Side-chain requirements of a minibinder against a Lentisphaerota glycogen-binding domain protein

A largely hydrophobic surface, spread over strands and loops, requires a binder to cover nonpolar side chains while accommodating exposed backbone and a few charges. The site considered here belongs to an AMP-activated protein kinase glycogen-binding domain-containing protein from Lentisphaerota, and its partner is a 78-residue minibinder. All structures and outcomes are predictions from a structural model, plausible but untested by experiment.

Target sequence: MTKKKELRCETKGNAPQDTSKRKRVVLTIDVGPGKNVSVAGNFNDWDPTAKQLNDKHGSGVYSCALLLKPGTYEYKFVIDGVWCVDTGNPHFAPNDLGTLNSVLIVE

Starting binder sequence: MELLKLRIIHYGGGIYIEPFPLVVSAEEIVKDIVSELENDEDLRKFLKAFKKYLKNYGENAEWFKDLRRSVVEEYERR

Predicted structure:
């Protein structure tokens, strides 16, 4: 059953929509082949070893998928030890180090 | 000498320095920084951000001391 309006069949089982379901979000960055690329953010306790991005096609474009509940998250890419904002994402938030974090909005 | 590119981001009325893993020349870094500084206020914001950047990221100072001087000199030549 997809919507209450579409559930006019009047069957039982009117479960509330689970708005806490995780959404699949893909992060991508182009930094050229031969790099060690990971992502750190408040979704993984800022651990640069927790989530690697892969250059599946050898093109220098790295990607990963995250499963995240709706919300706002902050992150940075870690590329050969250099902490970088996501250049393809215009959303920023200042941090306590006087730099910027990238902002991921999951809806 | 080959150095990491430094990106200058104007955000919320401030200036932020963000590294990018692209190796560039010292001359290119200076030109890129100065191109983002429209006026004396921007230069002041950059110098404040650069001091903080050095404390957090750029421990090995001789090159960075030269960079700061080069940016000021190039800005003043405009």
């Amino acid at each position: 059953m997809t919507k209450k309006k579409e559930l006019r069949c009047e069957t039982k089982g009117n479960a509330p929509q689970d708005t806490s379901k995780r959404k699949r979000v893909v992060l991508t960055i182009d930094v050229g082949p031969g790099k060690n690329v990971s992502v750190a953010g408040n979704f993984n306790d800022w651990d640069p070893t927790a989530k690697q991005l892969n250059d599946k096609h050898g093109s220098g474009v790295y990607s990963c998928a995250l499963l995240l509940k709706p919300g706002t998250y902050e992150y940075k890419f870690v590329i050969d030890g250099v902490w970088c904002v996501d250049t393809g994402n215009p959303h920023f938030a200042p941090n306590d180090l006087g730099t910027l974090n990238s902002v991921l909005i999951v809806e | 000498m080959e150095l990491l590119k430094l990106r200058i981001i104007h955000y919320g009325g401030g200036i932020y320095i963000e590294p990018f893993p692209l190796v560039v020349s010292a001359e290119e870094i200076v030109k890129d920084i100065v191109s983002e500084l429209e006026n004396d206020e921007d230069l002041r914001k950059f110098l404040k951000a650069f001091k903080k950047y050095l404390k957090n990221y750029g421990e090995n100072a001789e090159w960075f001391k030269d960079l700061r001087r080069s940016v000021v000199e190039e800005y003043e030549r405009r």

Substitutions always refer to the binder. Each mutant is made from and compared with the current lead, initially the starting design.

With p.Pro21Ser + p.Lys52Met + p.Asn56His, predicted binding is greatly reduced. In the lead, the binder's loop residue Pro21 rests on target Ile79 and Cys84, while in its second helix Lys52 touches target Gly98 and Asn56 hydrogen-bonds to the backbone of target Leu97. The mutant cannot be placed reliably, and either region could be responsible.

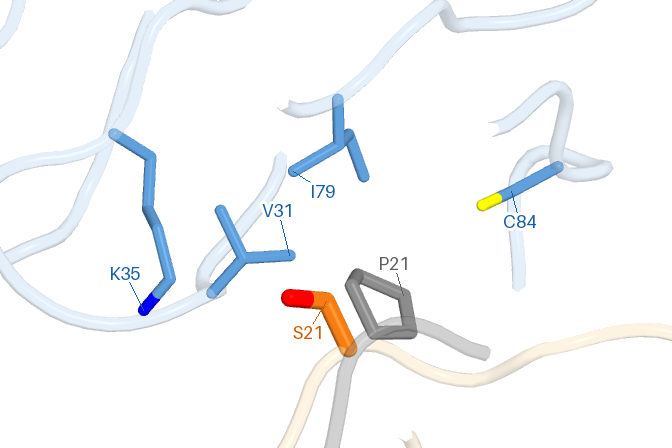
The p.Pro21Ser site near target Ile79 and Cys84, with the old side chain gray, the new one orange and target residues blue. Each close-up shows one of several predicted models, with close polar atoms joined by dashes; a bond that most other predictions lack is treated as absent in the text.

For p.Arg7Ala, the predicted effect is strongly negative. Arg7, in the binder's first strand, lies against target Thr87, and shortening it leaves no dependable complex. That contact alone hardly explains so large a loss.

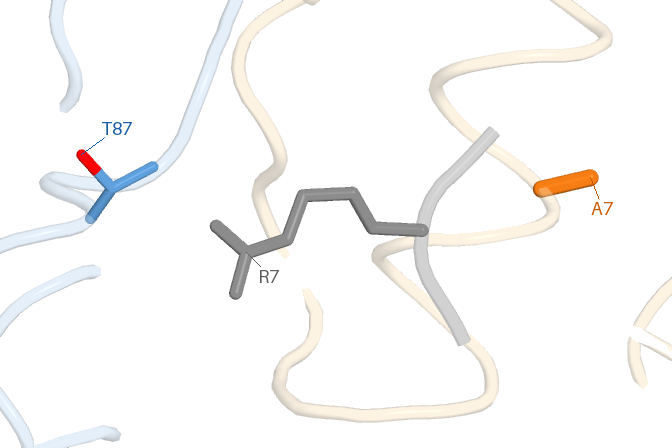
The p.Arg7Ala mutant laid onto the lead's pose, beside target Thr87.

The substitution p.Pro21Trp sharply reduces predicted binding. A bulky indole replaces the compact ring that meets target Ile79 and Cys84, and the binder's position becomes uncertain. The loop may need proline's small size, its backbone constraint, or both.

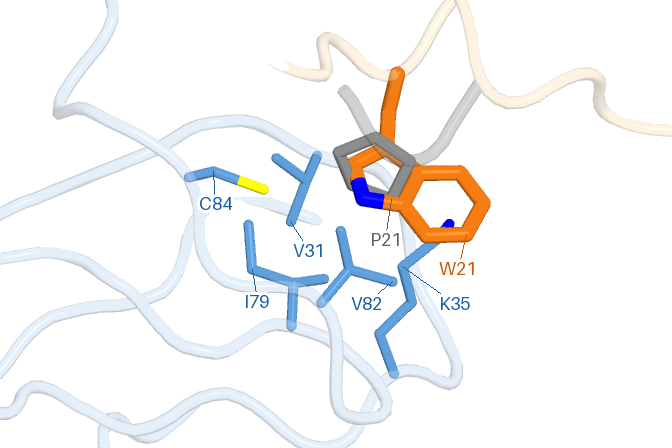
The p.Pro21Trp site with target Ile79, Val82 and Cys84.

Combining p.Tyr11Gln + p.Pro19Ser + p.Lys52Tyr has a large negative predicted effect. Binder Tyr11 normally covers target Phe92, Pro94 and Leu100 and hydrogen-bonds to the Phe92 backbone, while binder Pro19 and Lys52 meet target Val82 and Gly98, respectively. No clear binding mode survives. Polar replacements on both strands could weaken hydrophobic packing, but the helix substitution may also contribute.

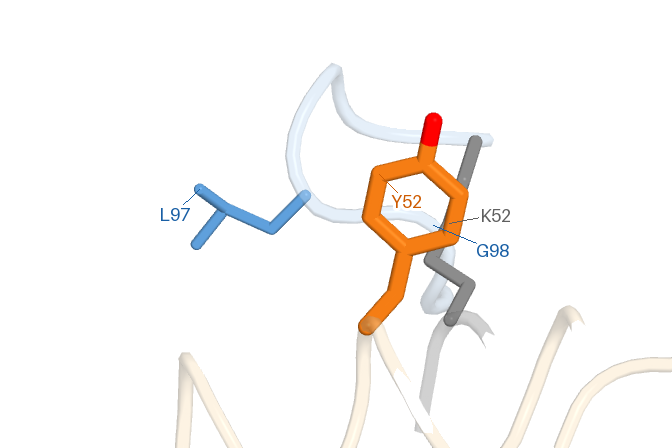
The p.Lys52Tyr site with target Leu97 and Gly98.

With p.Glu18Phe, predicted binding is again much reduced. Glu18, in the binder's second strand, forms a salt bridge with target Lys76, touches target Val85 and hydrogen-bonds to the backbone of target Leu100. Phenylalanine is larger and can make neither polar interaction, which may be why the model finds no convincing arrangement.

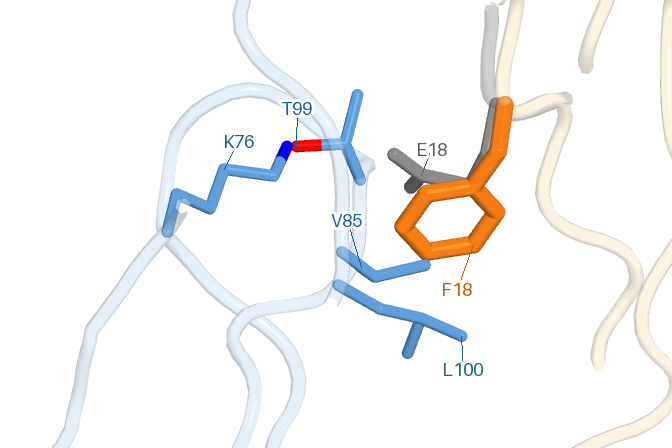
The p.Glu18Phe mutant overlaid on the lead's pose, with target Lys76, Val85 and Leu100.

The substitution p.Tyr11Val leaves predicted binding essentially unchanged, and it is not kept. Valine still reaches target Phe92, Pro94 and Leu100, though without the hydrogen bond. Elsewhere, binder Phe20 gains target Ile29, binder Leu4 leaves target Val82, and binder Asn56 loses its hydrogen bond. Nonpolar contact appears more important at position 11 than the hydroxyl.

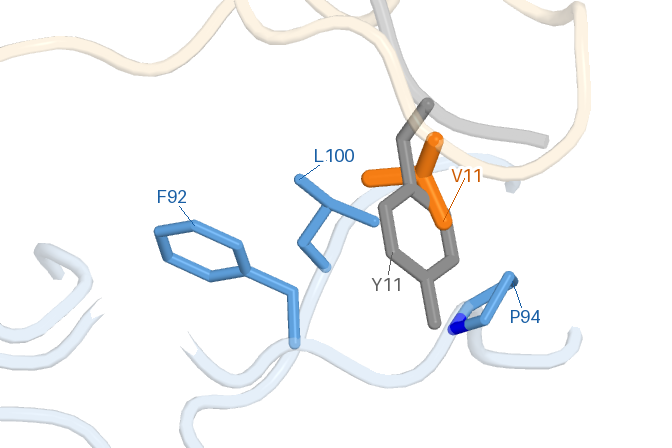
The p.Tyr11Val site with target Phe92, Pro94 and Leu100.

With p.Arg7Ser + p.Phe20Gln + p.Ala26Ser, predicted binding is improved, and this mutant becomes the current lead. Binder Arg7 and Phe20 both give up target Thr87, and Phe20 also gives up target Val31. The new Gln20 only grazes target Val82 and Cys84, while neither serine makes a lasting contact. Binder Ile17 gains a backbone-to-backbone hydrogen bond with target Gly98, and binder Tyr53 settles against target Thr99. In exchange, binder Glu18 loses both polar interactions and binder Pro19 loosens from target Val82. The binder may be shifting to fit the target loop around Gly98, but no single substitution can be credited.

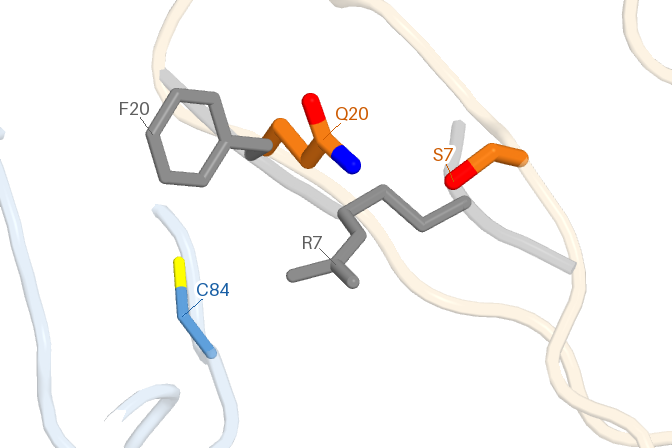
The p.Phe20Gln and p.Arg7Ser sites with target Cys84, the previous binder laid onto the new pose.

For p.Glu18Asp + p.Lys52Glu + p.Glu59Gly, predicted binding is about the same, so the lead stands. Binder Asp18 hydrogen-bonds to the backbone of target Val85, where glutamate simply packs, and binder residue 52 moves from target Gly98 to Leu97. Position 59 stays off the interface. Binder Pro19 regains target Val82 as binder Pro21 loses target Cys84, so the exchanges may balance.

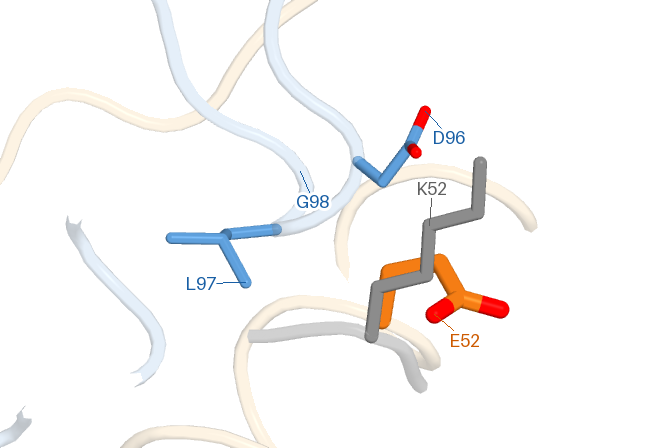
The p.Lys52Glu site with target Asp96, Leu97 and Gly98.

Introducing p.Asn56Glu has a strongly negative predicted effect. Binder Asn56 lies against target Leu97, whereas the mutant has no well-defined placement. A longer, negatively charged side chain may be unsuitable beside a target loop that already carries Asp96.

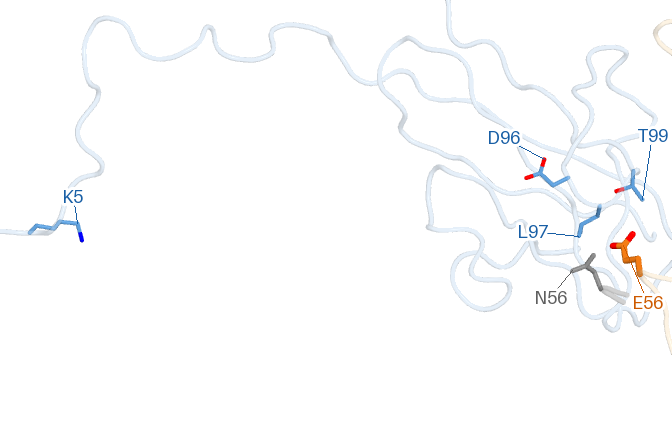
The p.Asn56Glu site with target Asp96, Leu97 and Thr99.

With p.Ile9Tyr, predicted binding is greatly reduced. Ile9, in the binder's first strand, touches target Leu100, and tyrosine extends this to target Val85 and Phe92. Binder Glu18 even recovers its salt bridge and hydrogen bond, and binder Pro19 returns to target Val82. These contacts do not explain the loss.

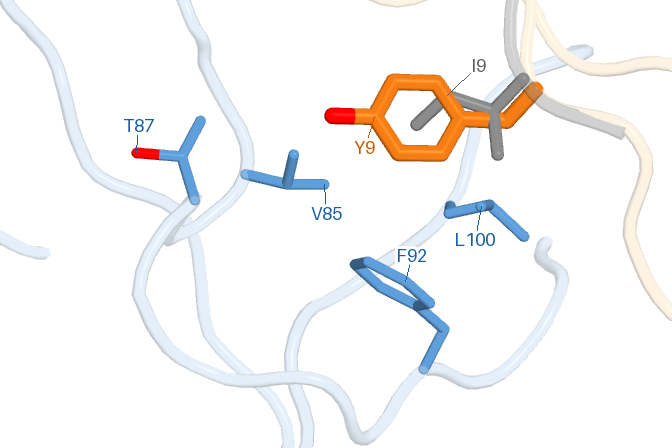
The p.Ile9Tyr site with target Val85, Phe92 and Leu100.

The predicted effect of p.Ile17His is also strongly negative. Binder Ile17 both packs against target Gly98 and pairs with its backbone, and the model cannot settle on a complex with histidine. Since a backbone bond needs no particular side chain, isoleucine probably helps through packing or by holding the strand in shape.

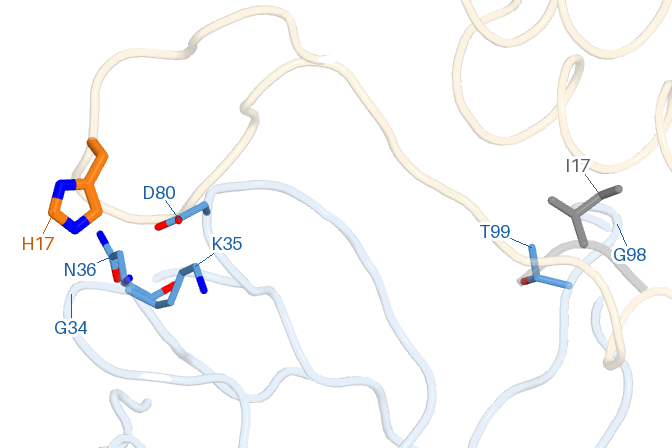
The p.Ile17His mutant superimposed on the lead's pose, near target Gly98 and Thr99.

Together, p.Tyr11Met + p.Pro21Met + p.Tyr57Trp reduce predicted binding severely. In the lead, Tyr11 engages target Phe92 and Leu100, Pro21 engages target Ile79 and Cys84, and Tyr57 skims target Trp83 and Leu97. The mutant lacks a reliable orientation, in keeping with the earlier Pro21 replacements, although that substitution is not isolated here.

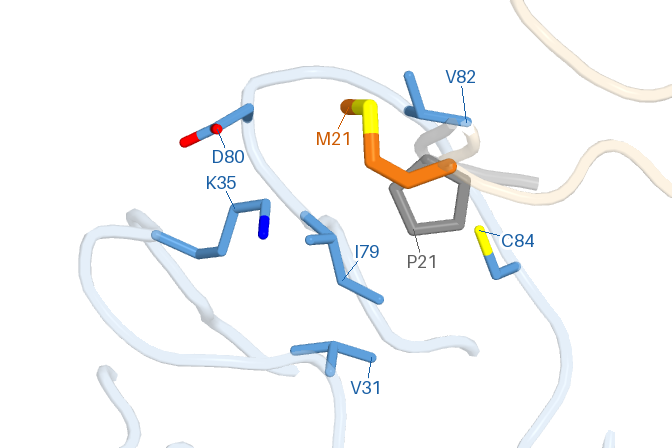
The p.Pro21Met site with target Ile79, Val82 and Cys84.

For p.Tyr53Val, the predicted effect is large and negative. Tyr53, in the binder's second helix, lies on target Thr99 and shares a backbone-to-backbone hydrogen bond with target Leu97. Valine yields no credible complex, perhaps because it has less reach and is less suited to a helix.

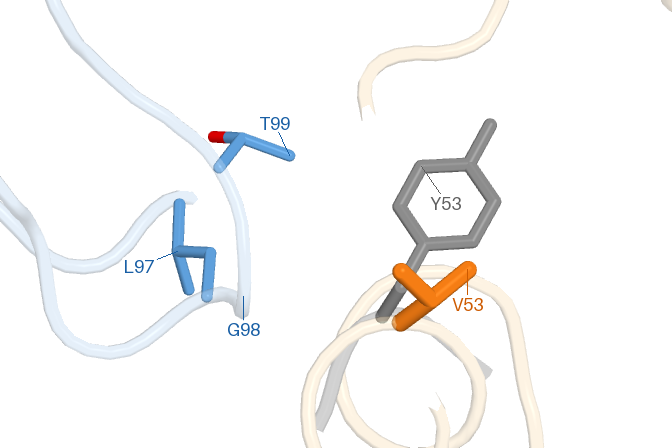
The p.Tyr53Val mutant laid onto the lead's pose, with target Leu97, Gly98 and Thr99.

With p.Ile9Leu + p.Tyr16Val + p.Pro19Leu, predicted binding is sharply reduced. Binder Tyr16 spans target Pro94, Gly98, Thr99 and Leu100, binder Ile9 shares Leu100, and binder Pro19 brushes target Val82, Trp83 and Cys84. The mutant's interface is unresolved. Loss of the broad aromatic ring is a plausible cause, but either leucine could contribute.

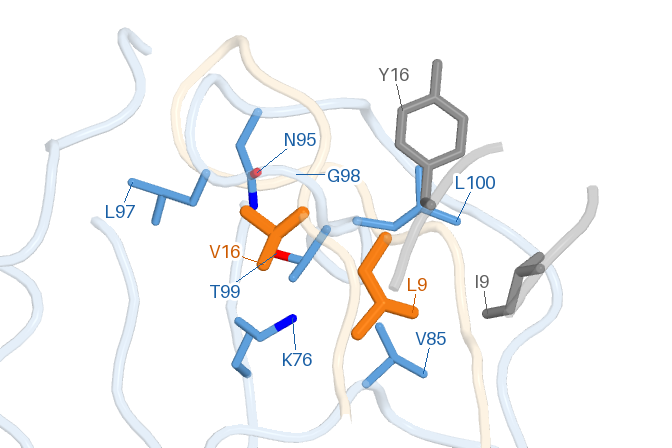
The p.Tyr16Val and p.Ile9Leu sites overlaid on the lead's pose, with target Gly98, Thr99 and Leu100.

The combination p.Glu18Gln + p.Tyr53Gln + p.Tyr57Met has a strongly negative predicted effect. It replaces the side chains lying on target Val85 and Thr99 and the ring near target Trp83, and no trustworthy placement remains. This fits a need for binder Tyr53, though the lost charge at position 18 may also matter.

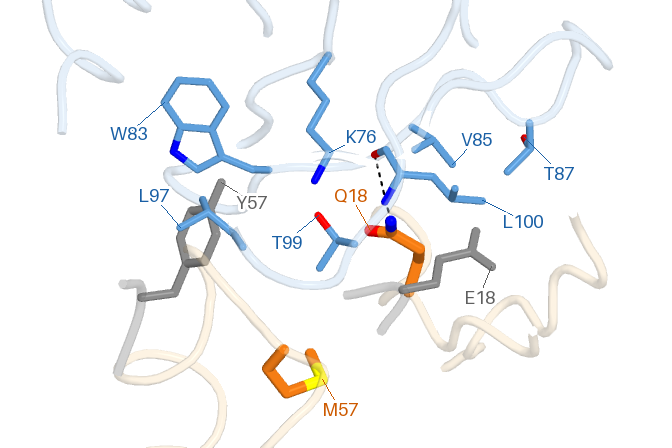
The p.Glu18Gln and p.Tyr57Met sites with target Lys76, Trp83, Val85 and Leu97.

With p.Ala49Ser, predicted binding is improved, making this mutant the current lead. Alanine in the binder's second helix scarcely reaches target Leu97 and Gly98, whereas serine sits against Gly98. Binder Glu18 gains a hydrogen bond to the backbone of target Val85 and binder Pro19 regains target Val82, while binder Pro21 loses target Cys84. A slightly larger, polar side chain may fit the exposed backbone at glycine more closely.

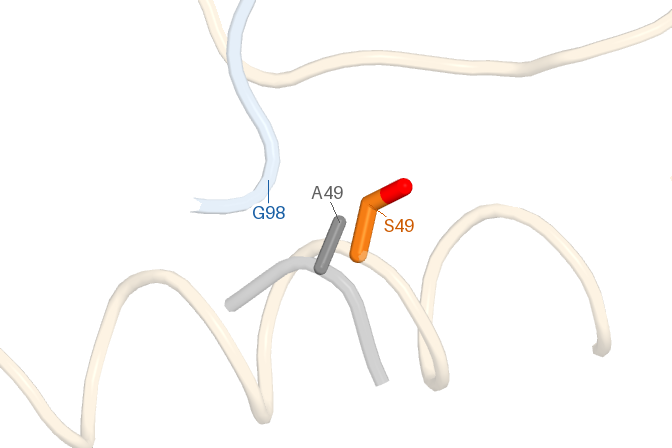
The p.Ala49Ser site with target Gly98.

For p.Leu4Val + p.Glu36Lys + p.Glu59Leu, the predicted effect is roughly neutral, and the lead is retained. Binder Val4 keeps leucine's contact with target Val82, while positions 36 and 59 remain outside the interface. Binder Pro21 trades target Val82 for Cys84, and the contacts just gained by binder Glu18 and Pro19 disappear.

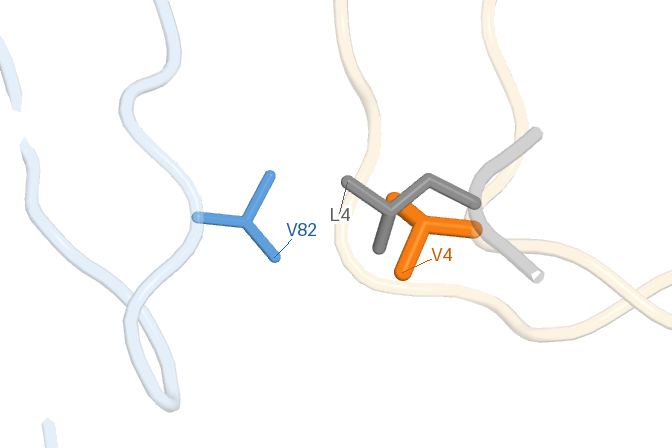
The p.Leu4Val site in the combined mutant, with target Val82.

On its own, p.Leu4Val leaves predicted binding practically unchanged and is not adopted. Valine again meets target Val82, suggesting that either aliphatic side chain suffices. The same binder Glu18 and Pro19 contacts vanish, as does that of binder Asn56 with target Leu97, while binder Pro21 regains target Cys84.

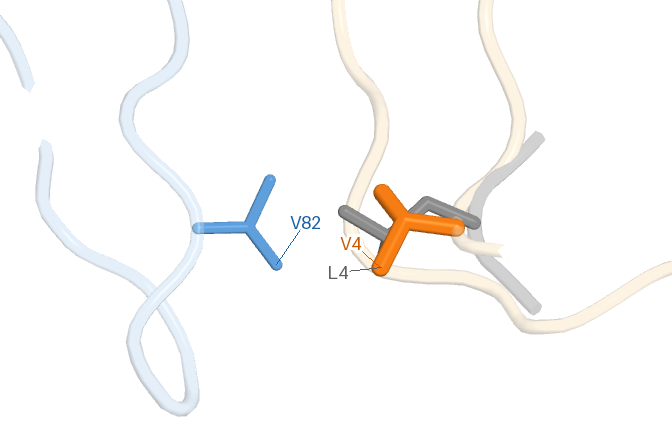
The lone p.Leu4Val substitution beside target Val82.

With p.Tyr11His + p.Gly12Lys + p.Val23Glu, predicted binding is greatly reduced. Of the original residues, only Tyr11 steadily touches the target, at Phe92 and Leu100, and the mutant has no dependable binding mode. A more polar ring may suit that patch poorly, or the new charged residues may disturb the binder's loops.

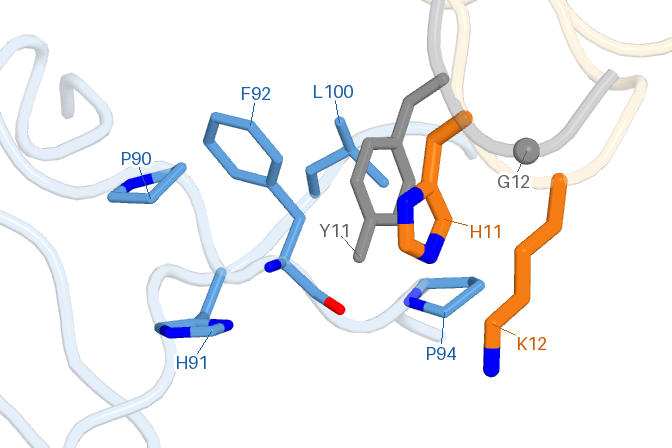
The p.Tyr11His and p.Gly12Lys sites with target Phe92, Pro94 and Leu100.

The best design overall carries p.Arg7Ser + p.Phe20Gln + p.Ala26Ser + p.Ala49Ser. Its predicted binding is greatly improved over the start, and its interface is modelled with confidence.

Final binder sequence: MELLKLSIIHYGGGIYIEPQPLVVSSEEIVKDIVSELENDEDLRKFLKSFKKYLKNYGENAEWFKDLRRSVVEEYERR

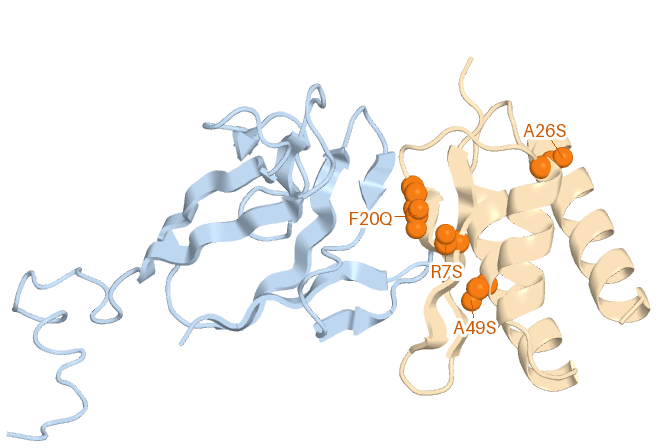
The final complex, with the target pale blue, the binder pale orange and side chains that differ from the start as orange spheres.

The predictions favor a binder that holds the target segment from Leu97 to Leu100 with both strand and helix. Binder Ile17 and Tyr53 supply backbone hydrogen bonds and appear to need their branched hydrophobic and aromatic side chains, respectively. Around them, the favored binder has a broad ring at Tyr16, a small polar residue at Ser49 and a neutral amide at Asn56. Nonpolar packing extends the interface, with binder Ile9 on target Leu100, tyrosine or valine at position 11 on target Phe92, leucine or valine at position 4 and proline at 19 on target Val82, and binder Pro21 on target Ile79. An acidic residue at binder position 18 suits the surroundings of target Val85, and binder Ser7, Gln20 and Ser26 are favored as a set.

The predictions argue against large aromatics at binder positions 9, 18 and 21, and against alanine at 7, histidine at 17, valine at 53 and glutamate at 56. They appear to favor a close fit around target Gly98 over added bulk, even when that bulk makes more contacts.